# Mutating an antibody against an anti-sigma factor antagonist

The target is an anti-sigma factor antagonist from Verrucomicrobiota.

Target sequence: MKIEHDGTNLRVSEIGELNAVNASQFRDEVRAAMPRTPTSIEIDLTDTKFVDSSGLGALFALYKAANHSRDGVTLRLLNPRPPIQQLFELTQLHQLYEIARR

Starting antibody Fv, numbered sequentially along each chain: VH: QVHLEESGGGLVKPGGSLRLSCVASGFTFSSYSMSWIRQAPGKGLEWLSYIAHNGKLISNADSMKGRFTISRDNARSSLYLQVHSLRVEDTAVYYCARVIRGKTEPSVYFDHWGQGTLVTVSS VL: QSALTQPPSASGTPGQRVTISCSGSSSNIGFYSVHWYQQLPGTAPKLLIYSNNKRPSGVPDRFSGSRSGTSASLAISGLRSEDEADYYCAAFELLIIGHVFGTGTKVTVL

In silico complex, binder last:
């Protein structure tokens, strides 16, 4: 997992899986790296092969943390593979995060 | 007019198996996710499973693990629930339902239900 | 798997207003819209309220719903004998990738 800052913009990449093994660590590391007033948070899922309910819970917890600290934070899920994108649509998480290709 | 009709229920002994069917009409079945829900006698509603419109994504309640399999045949406008290793506590009316998801807000609900099919598990 | 909490019963006389509470958590009602189903004796459930406060065609406007925080409420104004039924709230639950129903409320018309 790689975390990069560009001012108040946060980008997280190199995520292989989001599951019960690593979801809490992912959540805690991203929260700790979050600027006090974030402009955007982008979760790059290019390398991501699997997401389960623990991973979804972590993404939801990050959504709550970002919105608690500031209105108007842009939240994106980048490059999800088709099965993972269908999971976001089934769970309606695509209505909290913008799904994008970059 | 949307219509859902379940069938395949009946009396079965513990350890037995059944295949429940739901035939849909009055809408484009292949465009909608579908669900099974059950209700034991005198009890509340229990969600069992979702299946996406294309059959590629399935979500099951923990109570189904290893014993129940949801499937669909879009060419026949049919939803199925294969139930194995039945127990007395699986006695219930089993409903199929059409799933609606919100487009502008997070929302998942069942806008149409069948009349249900009764499964009775008894020695 | 947790259920949404409802009172087991509610009652009123014809013409009264009855309310039914529904309590959940941040991963269900706190995020997802609440829906209500009516189940008349011996029948299948029927959608009564969807997306917190919307009525399907054919549902009278004396049925109304609201959602706030992690709770929701169904109100029946002008209570009638045909409203005697079981009522269930429901919402999607993110942590199980599934659906949860309330424990159900039996409405009795006195």
């Amino acid at each position: 997992m790689k975390i990069e800052h560009d001012g108040t913009n946060l980008r997280v990449s190199e995520i292989g899986e989001l599951n019960a093994v690593n979801a809490s660590q992912f959540r805690d590391e991203v929260r700790a790296a979050m600027p006090r007033t974030p402009t955007s948070i982008e979760i790059d899922l290019t390398d991501t092969k699997f997401v389960d309910s623990s991973g979804l819970g972590a993404l939801f917890a990050l959504y709550k943390a970002a919105n608690h600290s500031r209105d108007g934070v842009t939240l994106r899920l980048l490059n999800p593979r088709p099965p993972i994108q269908q999971l976001f649509e089934l769970t309606q998480l695509h209505q909290l995060y913008e799904i994008a290709r970059r | 007019q949307v219509h859902l009709e379940e069938s395949g229920g009946g009396l079965v002994k513990p350890g037995g198996s059944l295949r429940l069917s739901c035939v849909a009409s009055g809408f484009t079945f292949s465009s909608y996710s579908m669900s099974w829900i059950r209700q034991a006698p005198g009890k509340g509603l229990e969600w069992l499973s979702y299946i996406a419109h294309n059959g590629k994504l399935i979500s099951n309640a923990d109570s189904m693990k290893g014993r129940f399999t949801i499937s669909r045949d879009n060419a026949r406008s049919s939803l199925y629930l294969q139930v194995h290793s039945l127990r007395v506590e699986d006695t219930a009316v089993y409903y199929c339902a059409r799933v609606i998801r919100g487009k502008t807000e997070p929302s998942v609900y069942f806008d149409h239900w069948g009349q249900g099919t009764l499964v009775t598990v008894s020695s | 798997q947790s259920a949404l909490t409802q009172p087991p019963s509610a009652s009123g006389t014809p013409g009264q207003r009855v309310t039914i509470s529904c309590s959940g958590s941040s991963s269900n009602i706190g995020f997802y819209s609440v829906h209500w189903y009516q189940q008349l004796p011996g029948t299948a459930p029927k959608l009564l309220i969807y997306s917190n406060n919307k009525r399907p065609s054919g549902v009278p406007d004396r049925f109304s719903g609201s959602r706030s925080g992690t709770s929701a409420s169904l109100a029946i104004s002008g209570l009638r004998s045909e409203d005697e039924a079981d009522y269930y709230c429901a919402a999607f639950e993110l942590l199980i990738i599934g659906h949860v129903f309330g424990t159900g409320t039996k409405v009795t018309v006195l």

All structures and binding effects here are computed, and only experiments could confirm them.

## Step 1

Predicted gain, loss or no change from heavy-chain R101Y and P106D?

Result: A large loss. In the starting design, R101 lies against target L90 and Q92, and P106 against target Q95. The variant cannot be placed reliably, so its contacts offer no explanation. The starting design remains the incumbent.

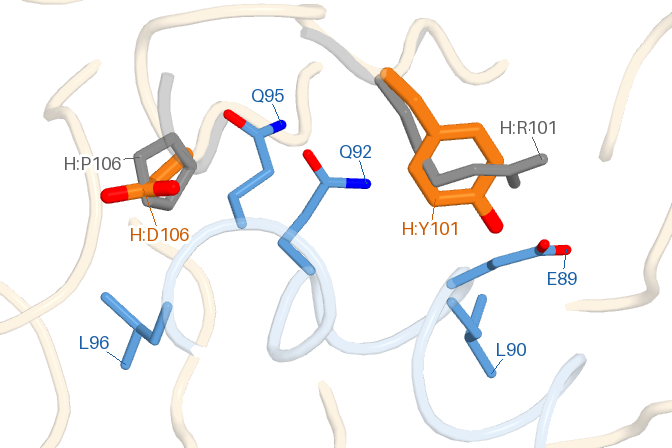
Heavy-chain R101Y and P106D, overlaid on the earlier pose near target L90, Q92 and Q95, with old side chains gray, new ones orange and target residues blue. These views use one predicted model apiece and draw its polar contacts as dashes; only those that persist from model to model count as bonds in the text.

## Step 2

Could you tell me whether heavy-chain V108P with light-chain F92V improves predicted affinity?

Result: No, it drops sharply. V108 grazes target L90 and Q92, while F92 rests against target T91. The variant has no dependable pose. Proline may distort its loop, or valine may be too small to replace the ring. Both mutations are discarded.

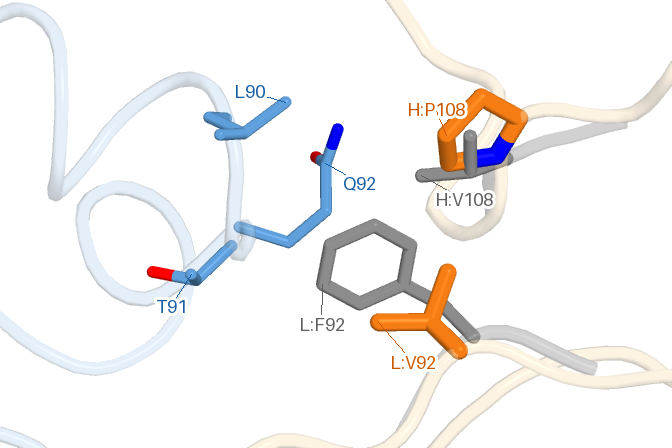
Light-chain F92V and heavy-chain V108P, with target L90, T91 and Q92.

## Step 3

Is the variant with heavy-chain A52S, T104G and V108I predicted to be the better binder?

Result: Yes, predicted better. T104 only brushes target Q95, whereas G104 hydrogen-bonds to it through the backbone, perhaps helped by glycine's flexibility. The larger I108 settles against target Q92, and S52 gives up alanine's faint contact with target Q86. No mutation can be credited alone, and all three enter the new incumbent.

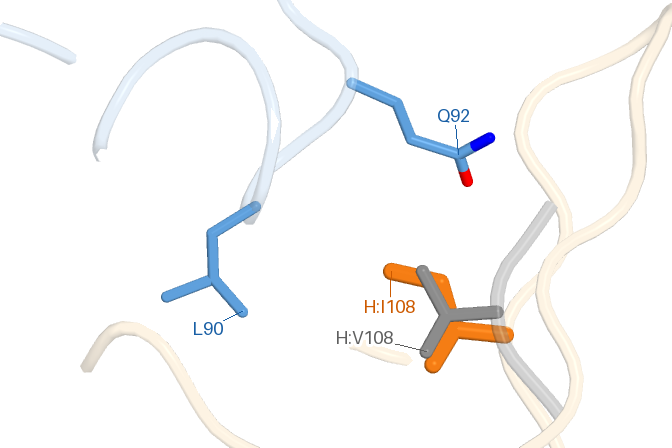
Heavy-chain V108I, with target L90 and Q92.

## Step 4

How do heavy-chain R101I and light-chain I96L affect modelled affinity?

Result: Affinity increases. I101 touches target L90 more lightly than arginine does, and light-chain 96 skims target S53 either way. Heavy-chain I108 moves from target Q92 to L90, while light-chain F31 and Y32 reach Q92, which loses two hydrogen bonds to the heavy-chain backbone. These mixed changes give no clear cause. Both mutations are kept.

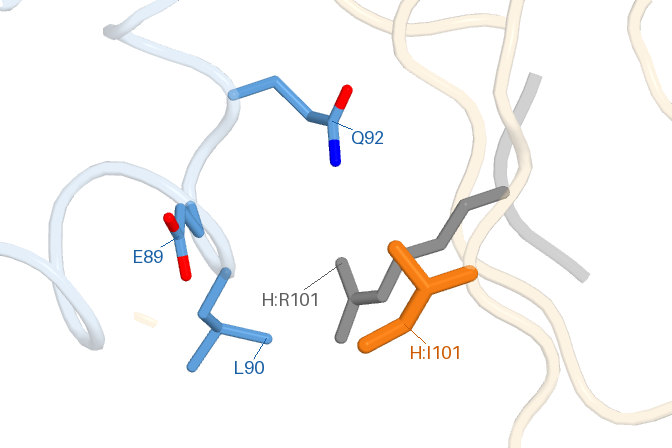
Heavy-chain R101I, with target E89, L90 and Q92.

## Step 5

Predicted gain, loss or no change from heavy-chain Y50L with light-chain L96T and I97M?

Result: Loss. L50 still meets target L90, M97 preserves contact with target S53, L56 and L87, and T96 loses a marginal touch on target S53. Heavy-chain I108 and light-chain F92 both leave target L90. Looser burial of that leucine may matter, although heavy-chain I101 moves in. The incumbent stands.

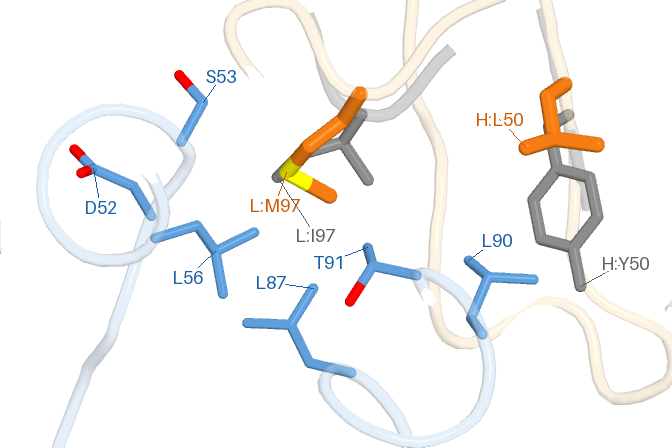
Light-chain I97M and heavy-chain Y50L, with target S53, L56, L87 and L90.

## Step 6

Could you tell me whether heavy-chain V99L with G104D improves predicted affinity?

Result: No, it drops. Position 99 has no stable target contact with either side chain. D104 loses glycine's backbone hydrogen bond to target Q95, and heavy-chain P106 also leaves Q95, suggesting that this turn tolerates a side chain poorly. Neither mutation is kept.

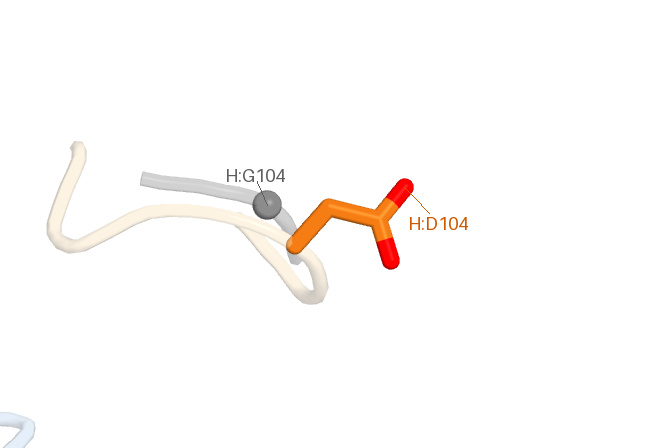
Heavy-chain G104D, with no target residue near enough to draw.

## Step 7

Is the variant with heavy-chain E105G and light-chain L94I predicted to bind better?

Result: No, predicted worse. Position 105 stays peripheral. L94 touches target L56, F60, T91 and L93, but I94 retains only the first two, possibly because isoleucine branches closer to the backbone. The hydrogen bond from heavy-chain G104 to target Q95 also disappears. The incumbent is unchanged.

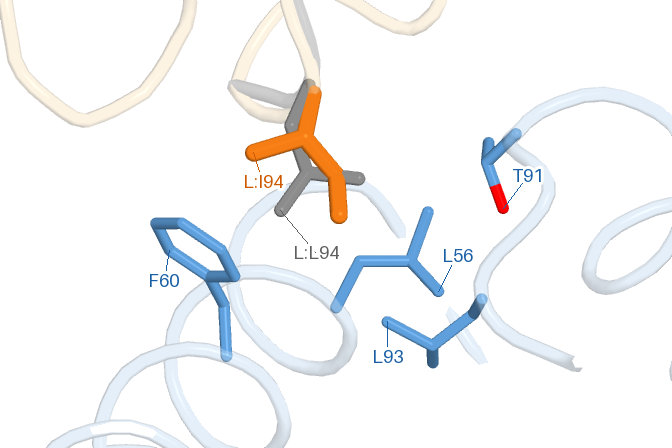
Light-chain L94I, with target L56, F60, T91 and L93.

## Step 8

What do heavy-chain K56D and L57K do to computed affinity?

Result: Affinity increases. The antibody repositions, and position 56 goes from grazing target Q86 to a backbone hydrogen bond with it. K57 keeps leucine's contacts with target Q86 and L90, gives up L87 and forms a salt bridge with E89. Lysine plausibly suits this spot because its hydrocarbon stem can cover L90 while its charged tip reaches the glutamate. The pair is carried forward, with the credit undivided.

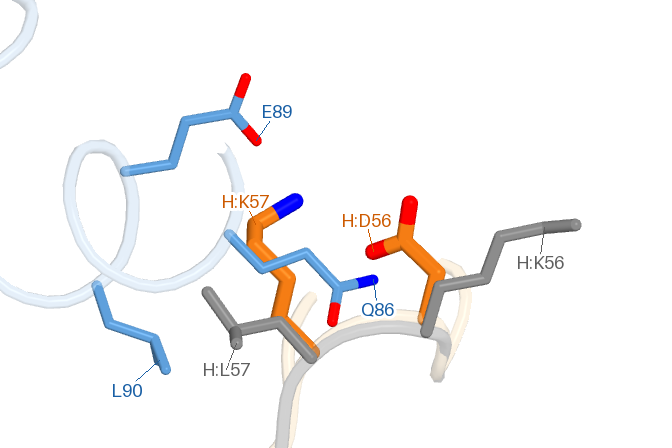
Heavy-chain L57K and K56D near target Q86, E89 and L90, with the old binder overlaid on the new pose.

## Step 9

Predicted gain, loss or no change from heavy-chain K57L, V99L and G102P?

Result: Loss. In an altered pose, L57 still meets target Q86 and L90 but cannot form the salt bridge to E89. P102 loses glycine's backbone hydrogen bond to target Q95, and L99 remains out of contact. Any of the three could contribute, and none is kept.

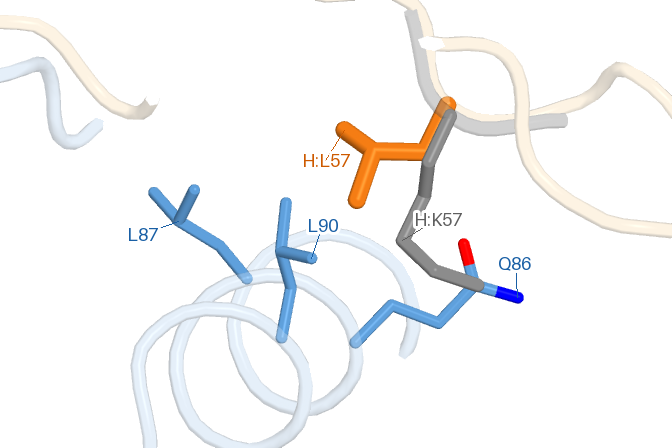
Heavy-chain K57L near target Q86, L87 and L90, with the old binder superposed on the new pose.

## Step 10

Could you tell me whether heavy-chain M34F with K57L improves predicted affinity?

Result: No, it is about steady. Position 34 has no lasting target contact before or after. The salt bridge to target E89 goes, while repositioning brings light-chain F31 against target Q92 and L96. The bridge therefore seems dispensable, unless F34 compensates indirectly. The incumbent stays.

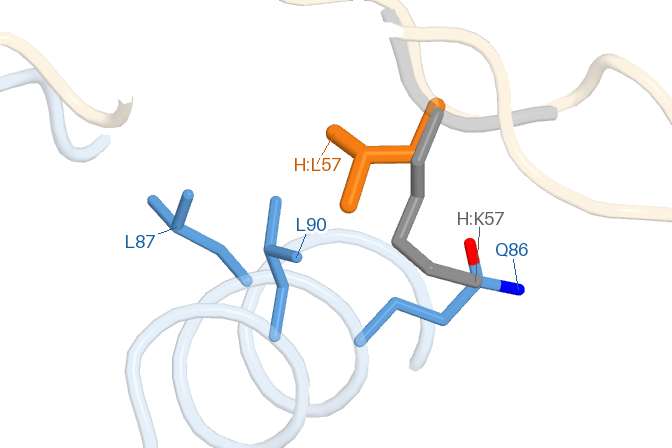
Heavy-chain K57L beside target Q86, L87 and L90, with the old binder aligned to the new pose.

## Step 11

Is the variant with heavy-chain S31D, K57L and V99L predicted to bind better?

Result: No, predicted worse. The antibody moves and again loses the bridge to target E89, while positions 31 and 99 stay off the interface. Since step 10 tolerates K57L, an indirect effect of D31 or L99 is plausible. All three are dropped.

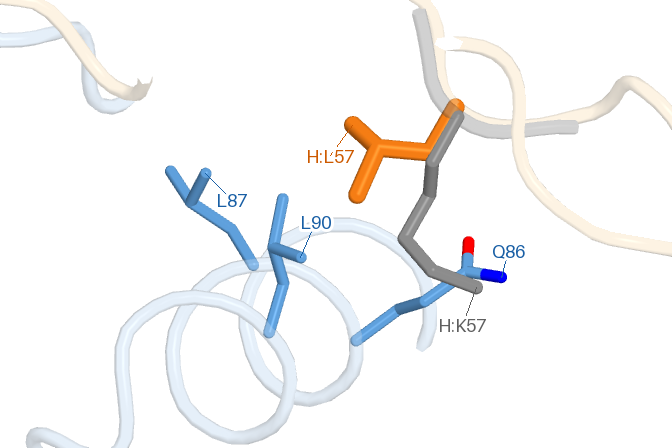
Heavy-chain K57L and target Q86, L87 and L90, with the old binder overlaid on the new pose.

## Step 12

How does modelled affinity respond to heavy-chain K57L and I108V with light-chain L94I?

Result: Affinity decreases. In a changed pose, L57 trades target E89 for L87 and a backbone hydrogen bond to Q86. V108 only skims target Q92, where isoleucine sits snugly, and I94 loses target L56 and T91, keeping F60. Thinner packing at these two positions may explain the loss. The incumbent holds.

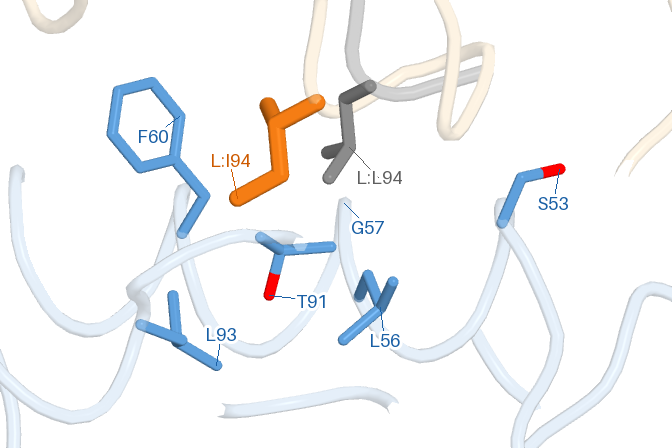
Light-chain L94I, with target L56, F60 and T91.

## Step 13

Predicted gain, loss or no change from heavy-chain S31D and G102P?

Result: Loss. Position 31 still makes no stable contact, and this time P102 preserves the backbone hydrogen bond to target Q95. Heavy-chain I101 leaves target Q92, and light-chain G30 and F31 let go of target K64. A stiffer loop might be responsible, but D31 cannot be excluded. Neither is kept.

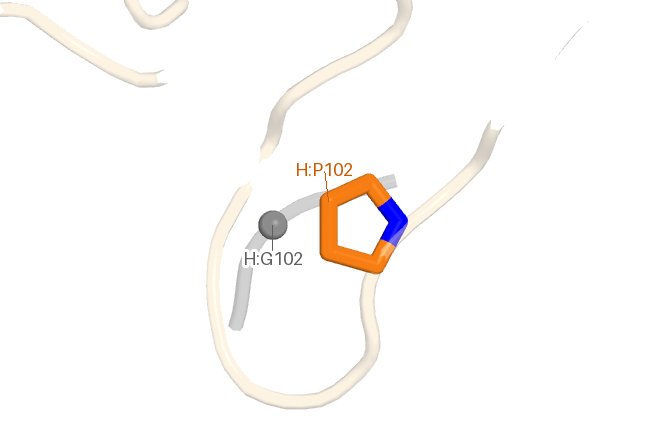
Heavy-chain G102P, with no target residue within drawing range.

## Step 14

Could you tell me whether heavy-chain Y50P with G104Y improves predicted affinity?

Result: No, it drops steeply. P50 loses tyrosine's contact with target L90, and Y104 loses the backbone hydrogen bond to target Q95. The antibody reorients, pulling heavy-chain K57 off target E89 and L90. Disturbing both heavy-chain contact sites together probably accounts for the fall. The incumbent remains.

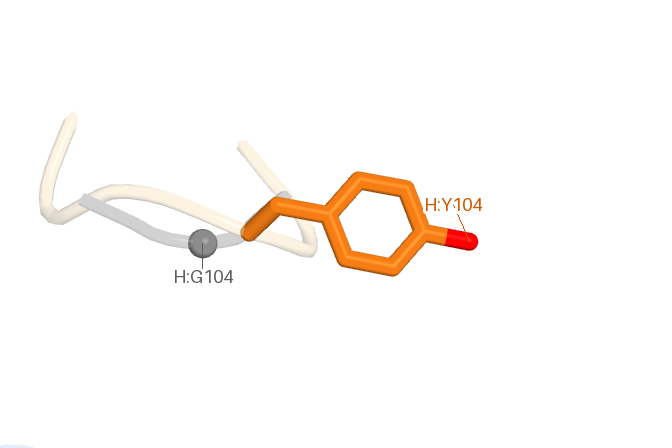
Heavy-chain G104Y, with the old binder overlaid on the new pose and no target residue close enough to show.

## Step 15

Is the variant with heavy-chain Y50F and light-chain L94I predicted to bind better?

Result: No, predicted far worse. F50 scarcely reaches target L90, and I94 again loses target L56 and T91. As the antibody moves, heavy-chain K57 leaves target E89 for P83. Tyrosine's hydroxyl may help seat the ring, although L94I prevents a clean comparison. Both are discarded.

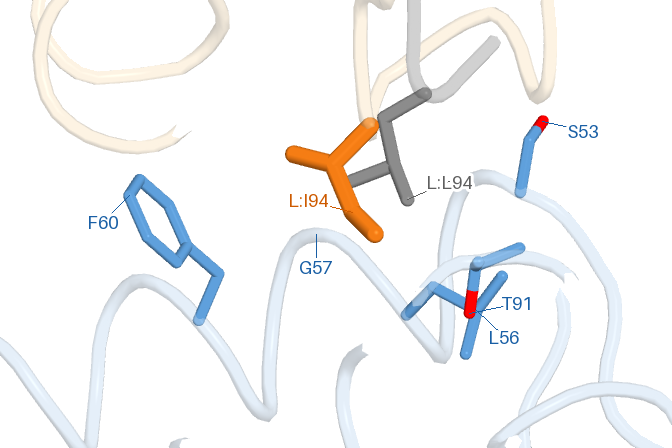
Light-chain L94I, with target S53, L56, F60 and T91.

## What the predictions favor

The best design comes from step 8 and carries heavy-chain A52S, K56D, L57K, R101I, T104G and V108I, plus light-chain I96L. It is predicted to bind far better than the start, with moderate confidence in the modelled interface.

Final sequence: VH: QVHLEESGGGLVKPGGSLRLSCVASGFTFSSYSMSWIRQAPGKGLEWLSYISHNGDKISNADSMKGRFTISRDNARSSLYLQVHSLRVEDTAVYYCARVIIGKGEPSIYFDHWGQGTLVTVSS VL: QSALTQPPSASGTPGQRVTISCSGSSSNIGFYSVHWYQQLPGTAPKLLIYSNNKRPSGVPDRFSGSRSGTSASLAISGLRSEDEADYYCAAFELLLIGHVFGTGTKVTVL

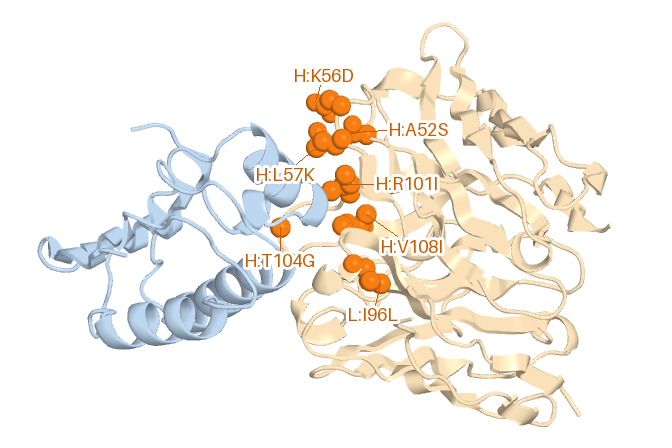
The final complex, with the target pale blue, the binder pale orange and mutated side chains as orange spheres.

The predictions favor nonpolar and aromatic cover for target L56, F60, L90 and T91. Light-chain F31, Y32, F92, L94 and I97 provide much of it, with Y32 also hydrogen-bonding to the target T91 backbone. Heavy-chain Y50 rests against target L90.

Around this patch, they favor isoleucines at heavy-chain 101 and 108 against target Q92, and heavy-chain P106 against target L96. Backbone hydrogen bonds run from heavy-chain G102 and G104 to target Q95, heavy-chain D56 to target Q86, and light-chain G30 to target K64. Heavy-chain K57 complements target E89, though leucine is comparable in one combination.

The predictions disfavor replacing heavy-chain Y50, G102 or G104, and introducing light-chain L94I or heavy-chain S31D or V99L, even though the last two make no stable target contact. Each appears only alongside other mutations, so these warnings remain inferences.